The starting design is a nanobody of 122 residues, modelled against an enoyl-CoA hydratase/isomerase family protein from Alphaproteobacteria.

Target sequence: MADTLRSHGRVGLLIEGAVATVTFDRPEARNAITFEMYRQLGDICDTLEATPGLRAIVFRGKGGAFVAGTDISEFTAFEGGQDGLAYEDKIAATIARVEALPAPTLAVIEGAAMGGGLVITTACDLRIVTPEARFGVPIARTVGNCLSQANVARLVRAFGVGPTKTMLLLSQALDGETAYRLGFASACVSPEALEEEVSRTLDRLCKAAPLTIAACCEMVAKLEPETPDDAQTVARIYASKDFREGVDAFLSKRKPEWSGT

Starting design: QVQLQESGGGLVQAGGSLRLSCAAAGRISSNYLIGWFRQAPGKEREFVGTMLLRTGTTYYADSVKGRFIISRDNAKNTVYLQMNSLKPEDTAVYYCAARGVSEDPEYDEDYWGQGTQVTVSS

Co-folded model of the target and the binder:
């Protein structure tokens, strides 16, 4: 059982006093998330929602990356737009669970935070990054898939429209220094100073008035407008010949040839 | 780092069978695709088939479906290509390749073996 589950990756949970740490644990794949890992993250959210007395929840990756996106091999089983809709709905629901956790969340980001990994960091309340961290959504260059409307909205809130379009349209990544300058991260520190900065941040959260922290997070979240319906767009992209080409090119180790259809 | 070594090539009569091996040196894990490719003289390298190591799922080029079977031995860290009902047009240098599964294109970890010759005589 344990060895079989490790082949699909793991999301770990450790609770020490008032602090929970969620660890993406598939370092050999730079923590690229499988559907099993998304399911485990949902189960962890259930546990955290049922755990009284938490003051902070930390998200981080093992092995020097945060999360290098969704495992592309998961898309090989998709047969049409309905599979894409189901996928995007499930991911959006899981991300919303992270966003609604009952204690302030801190993402600690080393290395790659790509695609769904980047979206997880935007769902957290606070972020600490290293200068070499990388943030991007290279979907137009890689698989030819899309994001849900909710996740596009999270990117715009986190980075602004301009940097979001740079990441989505040009498949360019932002580094940790840039993410800090944009206000996305509260701190950008060297790898050597990272654990001290994390400890300082957790200490401040643990000593703060918890009802005030929760109210602040709730009031910020209530500024979000209603998300427009995305079902037709999501289904169209995942039913496209280009999405099939992206998956086929991945399987065949070749560069995709986009047709626009 | 992953290093791949093909073996098992040789001369075989049309209609015969041959099994190629792709042995991995270093850490190969369930987090890779292992693909087989071939290149005949004067032609472009072409896709033969691939296995998703995490799930065991296989995909084949139409030209080899039903004749070629990819399998693996996890204990030996080896992937096999069983080639049955061989035809002279299957003559080529056969390569195995590994590809990572992450969405980060800057960390495209593609690895190729050196190739092994398969010759099918009429």
């Amino acid at each position: 059982m344990a060895d079989t589950l490790r082949s699909h990756g793991r999301v770990g949970l450790l609770i020490e006093g008032a602090v929970a740490t969620v660890t993406f644990d598939r370092p050999e794949a730079r923590n690229a998330i499988t559907f099993e890992m998304y399911r485990q993250l949902g189960d962890i959210c259930d546990t955290l929602e049922a755990t009284p007395g938490l003051r902070a929840i930390v998200f981080r990756g093992k092995g020097g990356a945060f999360v290098a996106g969704t495992d592309i091999s998961e898309f090989t089983a998709f047969e049409g737009g309905q599979d894409g809709l189901a996928y995007e709905d499930k991911i959006a629901a899981t991300i919303a669970r992270v966003e609604a956790l009952p204690a302030p969340t801190l993402a600690v980001i080393e290395g790659a935070a790509m695609g769904g990994g980047l979206v997880i960091t935007t769902a957290c309340d606070l972020r600490i990054v290293t200068p070499e961290a990388r943030f991007g959504v290279p979907i137009a260059r890689t698989v030819g898939n899309c994001l849900s409307q909710a996740n596009v909205a999270r990117l715009v809130r986190a980075f602004g429209v301009g940097p979001t379009k740079t990441m989505l349209l040009l498949s360019q990544a932002l580094d940790g220094e840039t993410a800090y300058r944009l206000g996305f991260a509260s701190a950008c520190v060297s790898p050597e100073a990272l654990e001290e900065e994390v400890s300082r941040t957790l200490d401040r959260l643990c000593k703060a008035a918890p009802l005030t922290i929760a109210a602040c997070c709730e009031m910020v979240a209530k500024l979000e407008p209603e998300t427009p319906d995305d079902a037709q767009t999501v289904a169209r992209i995942y039913a496209s010949k280009d999405f099939r080409e992206g998956v086929d090119a991945f399987l065949s180790k070749r560069k995709p040839e986009w047709s626009g259809t | 780092q992953v290093q791949l070594q093909e073996s098992g090539g040789g001369l075989v009569q049309a209609g015969g069978s041959l099994r190629l091996s792709c042995a991995a040196a270093g850490r190969i894990s369930s987090n890779y695709l292992i693909g087989w490719f071939r290149q005949a003289p004067g032609k472009e390298r072409e896709f033969v088939g691939t296995m998703l190591l995490r799930t065991g799922t296989t995909y084949y080029a139409d030209s080899v479906k039903g004749r070629f079977i990819i399998s693996r031995d996890n204990a030996k860290n080896t992937v096999y290509l069983q080639m049955n009902s061989l035809k002279p047009e299957d003559t080529a240098v056969y390569y195995c390749a590994a590809r990572g599964v992450s969405e980060d294109p800057e960390y495209d970890e593609d690895y190729w073996g050196q190739g092994t010759q398969v010759t099918v005589s009429s």

Both chains are numbered sequentially, without an antibody numbering scheme. The nanobody's CDR1 lies by the target's Ser7 and Arg26 to Ala29, while CDR2 places Arg54 against the target's Asp71 and Glu74. CDR3 runs along target residues 68 to 72 toward Arg134 and Arg141, and all three loops, with part of the framework, gather around the target's Phe250 to Lys253. All structures here come from modelling, and every effect on binding is a prediction drawn from them rather than a measurement.

The first variant, L33Y, replaces a CDR1 leucine that rests against the target's Phe250 and Leu251. It comes out far behind the starting design in the prediction. The model finds no reliable placement for it, so its contacts are unknown. A longer, rigid side chain with a polar tip may fit this hydrophobic patch poorly.

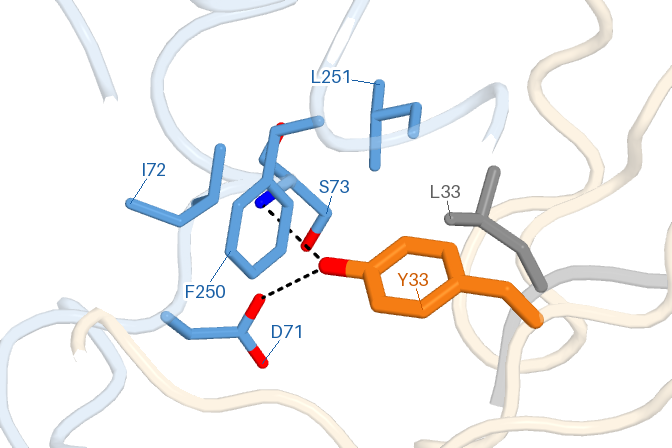
L33Y near the target's Phe250 and Leu251, with the old side chain in gray, the new one in orange and target residues in blue. Dashes in these pictures mark polar contacts in a single prediction; the description keeps to bonds found in a majority of the models.

In CDR2, T50M replaces a threonine that also touches the target's Leu251. In the prediction, this variant comes out far behind the starting design, and its position on the target is uncertain. Methionine could suit a leucine neighbour chemically, but it may be too long for the space available.

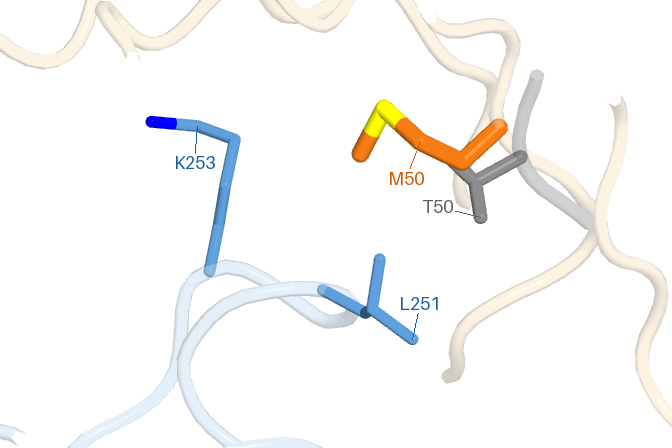
T50M beside the target's Leu251 and Lys253.

R99N replaces a CDR3 arginine that hydrogen bonds to the backbone of the target's Phe250 and lies against that residue and Lys253. The prediction puts it far behind the starting design. No dependable pose emerges, though the much shorter asparagine plausibly cannot cover the same surface.

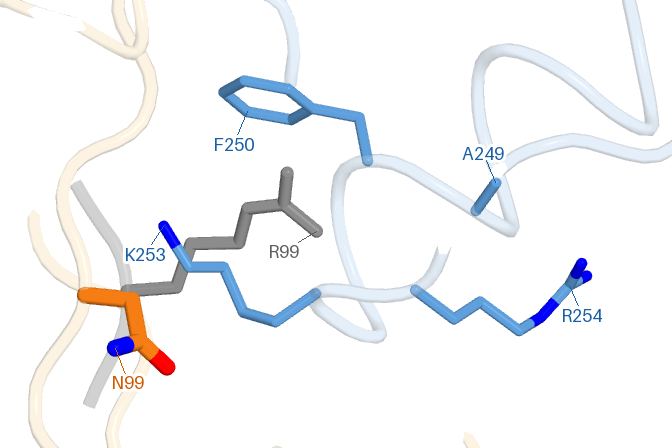
R99N with the target's Ala249, Phe250, Lys253 and Arg254.

Farther along CDR3, P105D replaces a proline in contact with the target's Pro138, Arg141 and Thr142. This variant comes out ahead in the prediction and becomes the best design so far. The aspartate keeps the Thr142 contact and forms a salt bridge with Arg141, while the binder's Ser102 and the backbone of its Asp104 gain hydrogen bonds to the target's Arg30. A negative charge probably suits this arginine-rich surface, and removing proline may also let the loop settle differently.

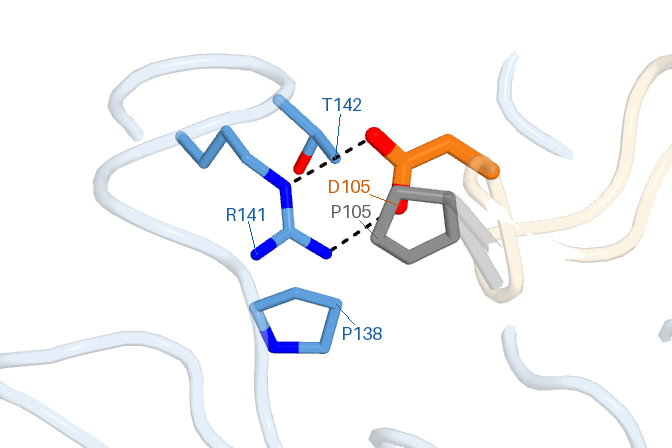
P105D alongside the target's Pro138, Arg141 and Thr142.

With Asp105 in place, I28T replaces a CDR1 isoleucine that has no lasting contact with the target. The result is behind the best design so far in the prediction. Threonine makes no lasting contact either, but the binder's Ser30 loses its hydrogen bonds to the target's Arg26, while the neighbouring Asn31 gains one. The effect seems indirect, perhaps through the shape of the loop.

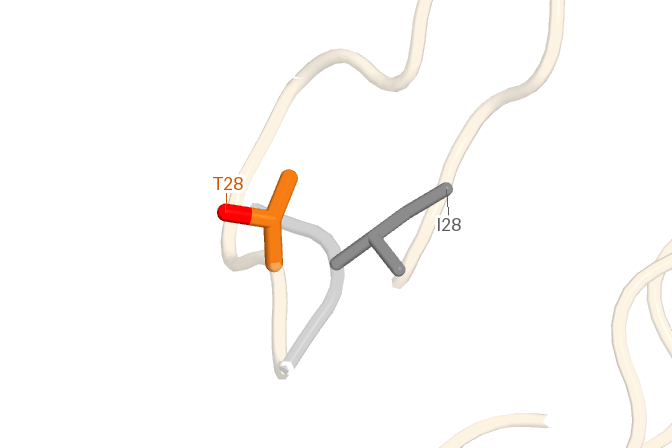
I28T, with no target residue close enough to be drawn.

G100L adds a side chain to CDR3, where glycine only grazes the target's Phe250. It comes out behind the P105D design in the prediction. Leucine merely brushes the target's Glu28, Ala29 and Phe250. The binder gains contacts with the target's Leu251, but its Ser30 lets go of Arg26 and its Leu52 leaves Thr76. The added bulk may shift the loops while offering little contact of its own.

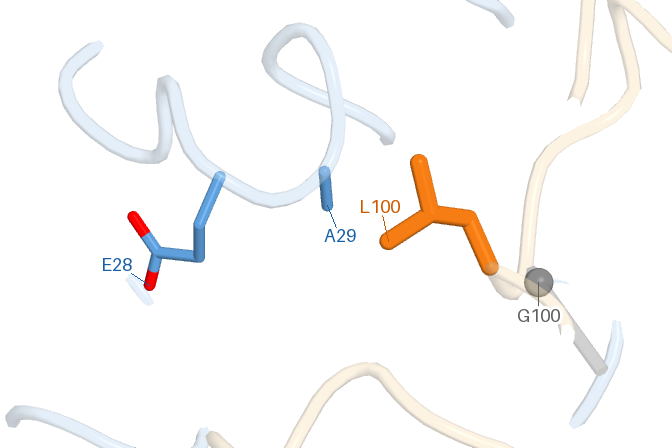
G100L near the target's Glu28 and Ala29.

R99W returns to the binder's Arg99, which in the P105D design hydrogen bonds to the target backbone at Ala249 and Phe250 and leans on Phe250 and Lys253. The prediction places this variant ahead, making it the best design so far. Tryptophan retains the hydrogen bond to Phe250 and the contact with Lys253, and the binder's Leu33 gains contact with Leu251. Its broad ring probably sits well along the lysine's hydrocarbon stretch, without bringing a second positive charge close.

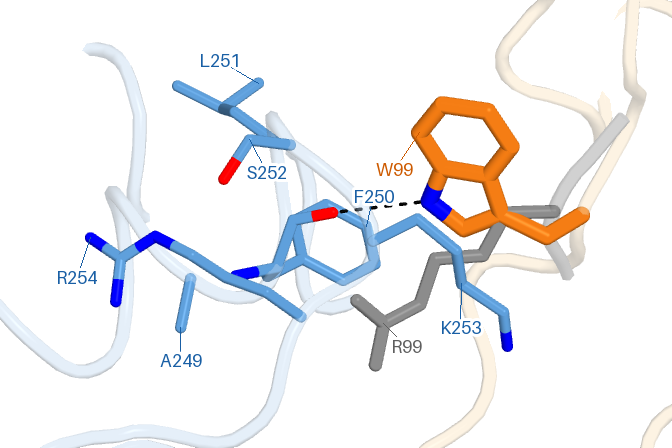
R99W against the target's segment from Ala249 to Arg254.

On the design carrying Asp105 and Trp99, S29W replaces a CDR1 serine that lightly touches the target's Glu28. This variant comes out ahead in the prediction and is carried forward. Tryptophan has no persistent contact with the target, and the binder's Ser30 loses a hydrogen bond to the backbone of the target's Ser7. The contacts do not explain the gain.

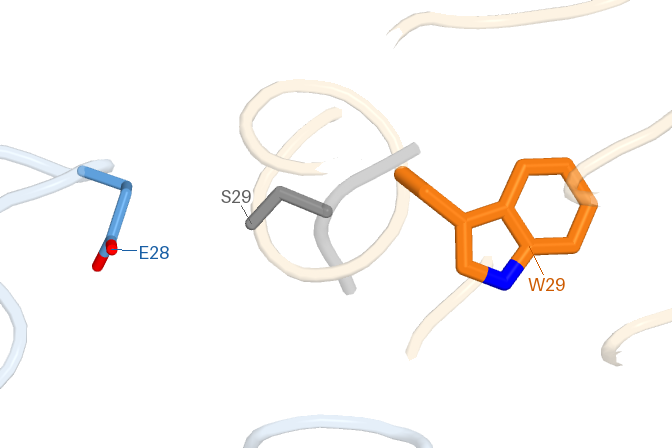
S29W near the target's Glu28.

T50H replaces the CDR2 threonine, which by now hydrogen bonds to the backbone of the target's Leu251. Against the best design so far, it comes out far behind in the prediction. Histidine loses that bond and scarcely reaches Leu251. Although the binder's Trp99 gains contact with that leucine, its Leu33 leaves Phe250 and its Asn31 loses Arg26 and Glu28. Taken with methionine, this suggests that position 50 has little room for a larger side chain.

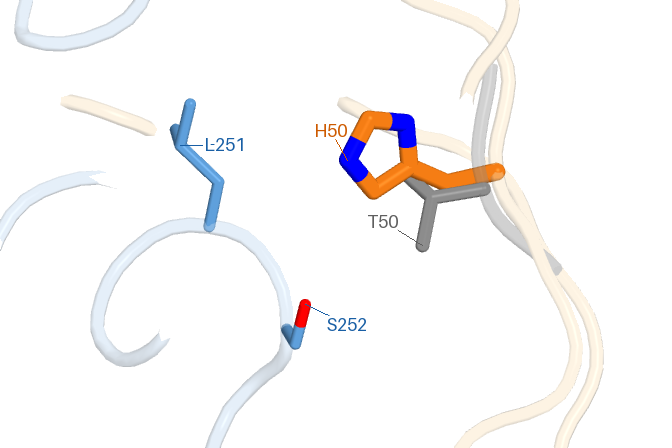
T50H beside the target's Leu251 and Ser252.

V101Y replaces a CDR3 valine that sits against the target's Asp71 and Phe250 and makes a backbone-to-backbone hydrogen bond with Ile72. The variant comes out behind the best design so far in the prediction. Tyrosine keeps these interactions and also reaches the target's Arg26, so lost contacts do not account for the result. The ring may simply crowd a site that valine already fills.

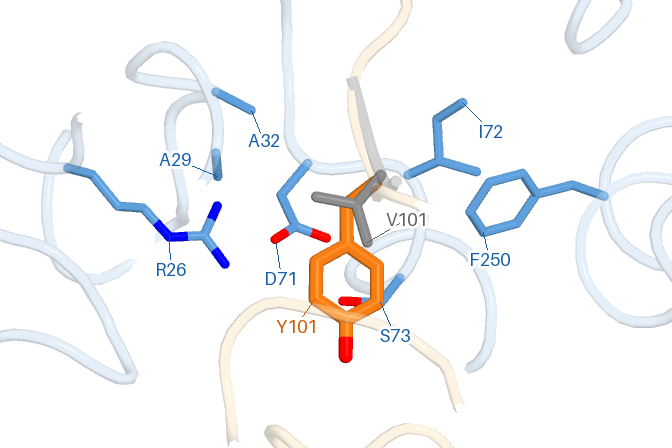
V101Y among the target's Arg26, Asp71, Ile72 and Phe250.

W99E puts an acidic residue in place of the binder's tryptophan, which hydrogen bonds to the target's Phe250 backbone and rests on Lys253. The prediction leaves it far behind the best design so far. The nanobody adopts a different pose, in which the glutamate forms a salt bridge with the target's Arg30. That pairing apparently cannot make up for losing the ring and the earlier arrangement.

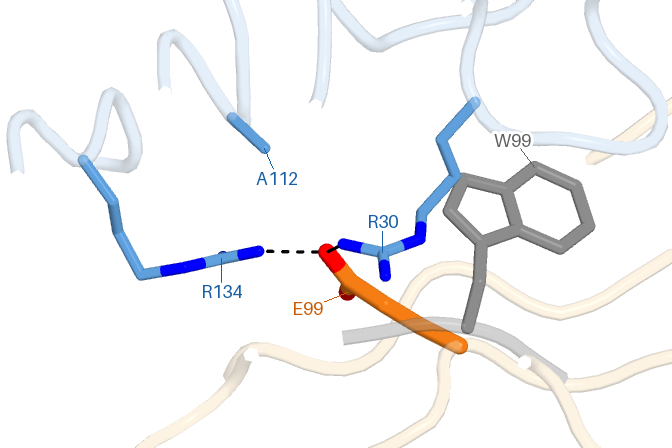
W99E with the target's Arg30, Ala112 and Arg134.

S102R replaces a CDR3 serine that hydrogen bonds to the target's Arg30 and touches Ala68. In the prediction it comes out far behind the best design so far. The new arginine only skims the target's Ala68 and Ile72, while the binder's Asp104 loses close contact with Arg30 and Ala112, and its Asp105 with Thr142. A long, positive side chain near the target's arginines probably dislodges this stretch of the loop.

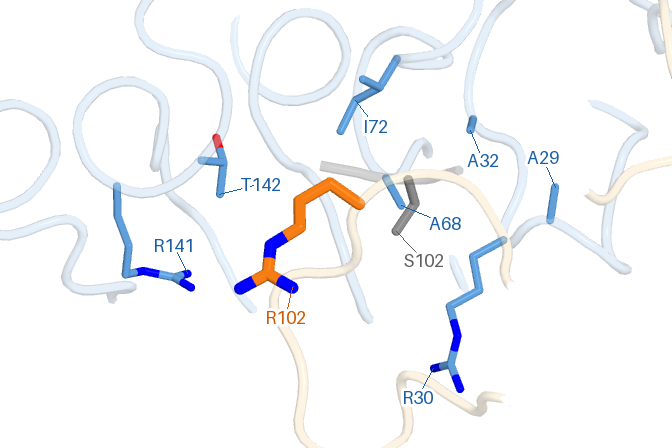
S102R among the target's Arg30, Ala68, Ile72 and Arg141.

W99Q exchanges the binder's tryptophan, with its contacts to the target's Phe250 and Lys253, for a neutral amide. This variant comes out far behind the best design so far in the prediction. The pose changes, and glutamine hydrogen bonds to the backbone of the target's Glu28 and lies against Arg30. Since asparagine and glutamate also fare poorly, position 99 seems to need the size and flat end group that arginine and tryptophan share.

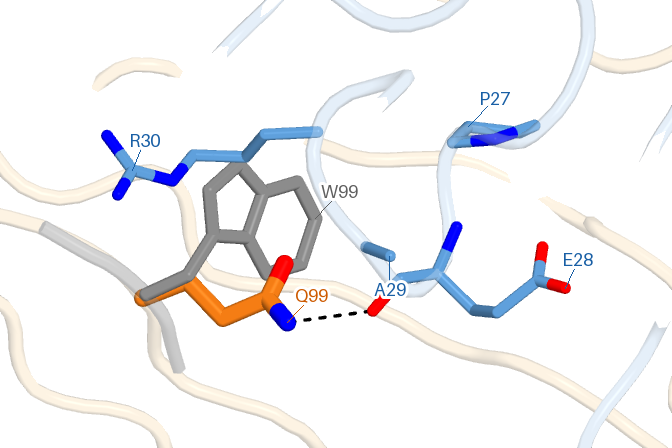
W99Q near the target's Pro27 to Arg30.

N31I replaces a CDR1 asparagine that hydrogen bonds to the target's Arg26 and touches Glu28. The prediction has it far behind the best design so far, and the model cannot place it with confidence. Isoleucine's side chain cannot hydrogen bond, which probably makes it a poor partner for these charged residues.

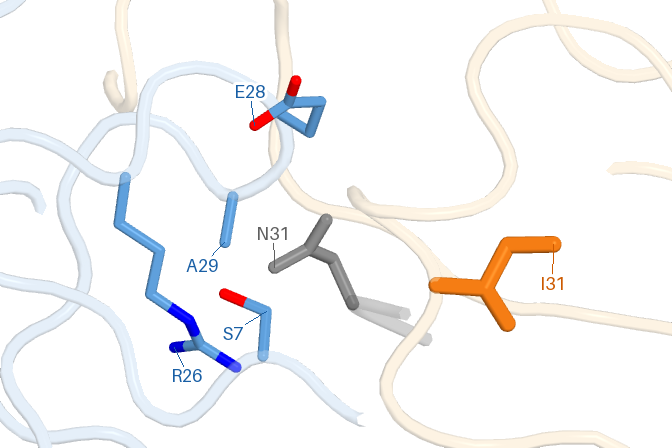
N31I beside the target's Ser7, Arg26, Glu28 and Ala29.

The best design overall carries P105D, R99W and S29W. It comes out far ahead of the starting design in the prediction, with a confidently modelled interface.

Final design: QVQLQESGGGLVQAGGSLRLSCAAAGRIWSNYLIGWFRQAPGKEREFVGTMLLRTGTTYYADSVKGRFIISRDNAKNTVYLQMNSLKPEDTAVYYCAAWGVSEDDEYDEDYWGQGTQVTVSS

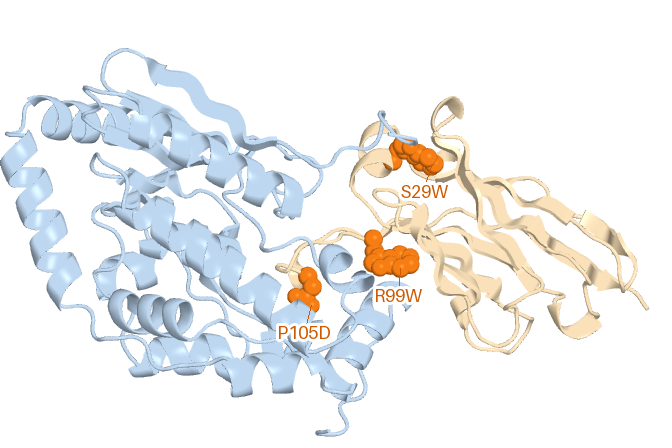
The final complex, with the target in pale blue, the binder in pale orange and the side chains that differ from the start as orange spheres.

The predictions favor a binder that holds the target's Phe250 to Lys253 with leucine at position 33, a small threonine at 50 and a large side chain at 99, where tryptophan does best among those tried. They favor a compact stretch of Gly100, Val101 and Ser102, leading into an acidic run of CDR3 in which Asp104, Asp105, Glu106 and Asp108 pair with the target's Arg30, Arg134 and Arg141. Of these acidic residues, only Asp105 is tested directly. The binder's Asp110 and Arg54, also untested, supply modelled salt bridges to the target's Lys253 and its Asp71 and Glu74, respectively. In CDR1, the predictions favor a hydrogen-bonding asparagine at 31 facing the target's Arg26, along with Ile28 and Trp29, whose contributions appear indirect. They weigh against extra bulk at binder positions 33, 50, 100 and 101, smaller polar residues at 99, arginine at 102 and a hydrophobic replacement at 31.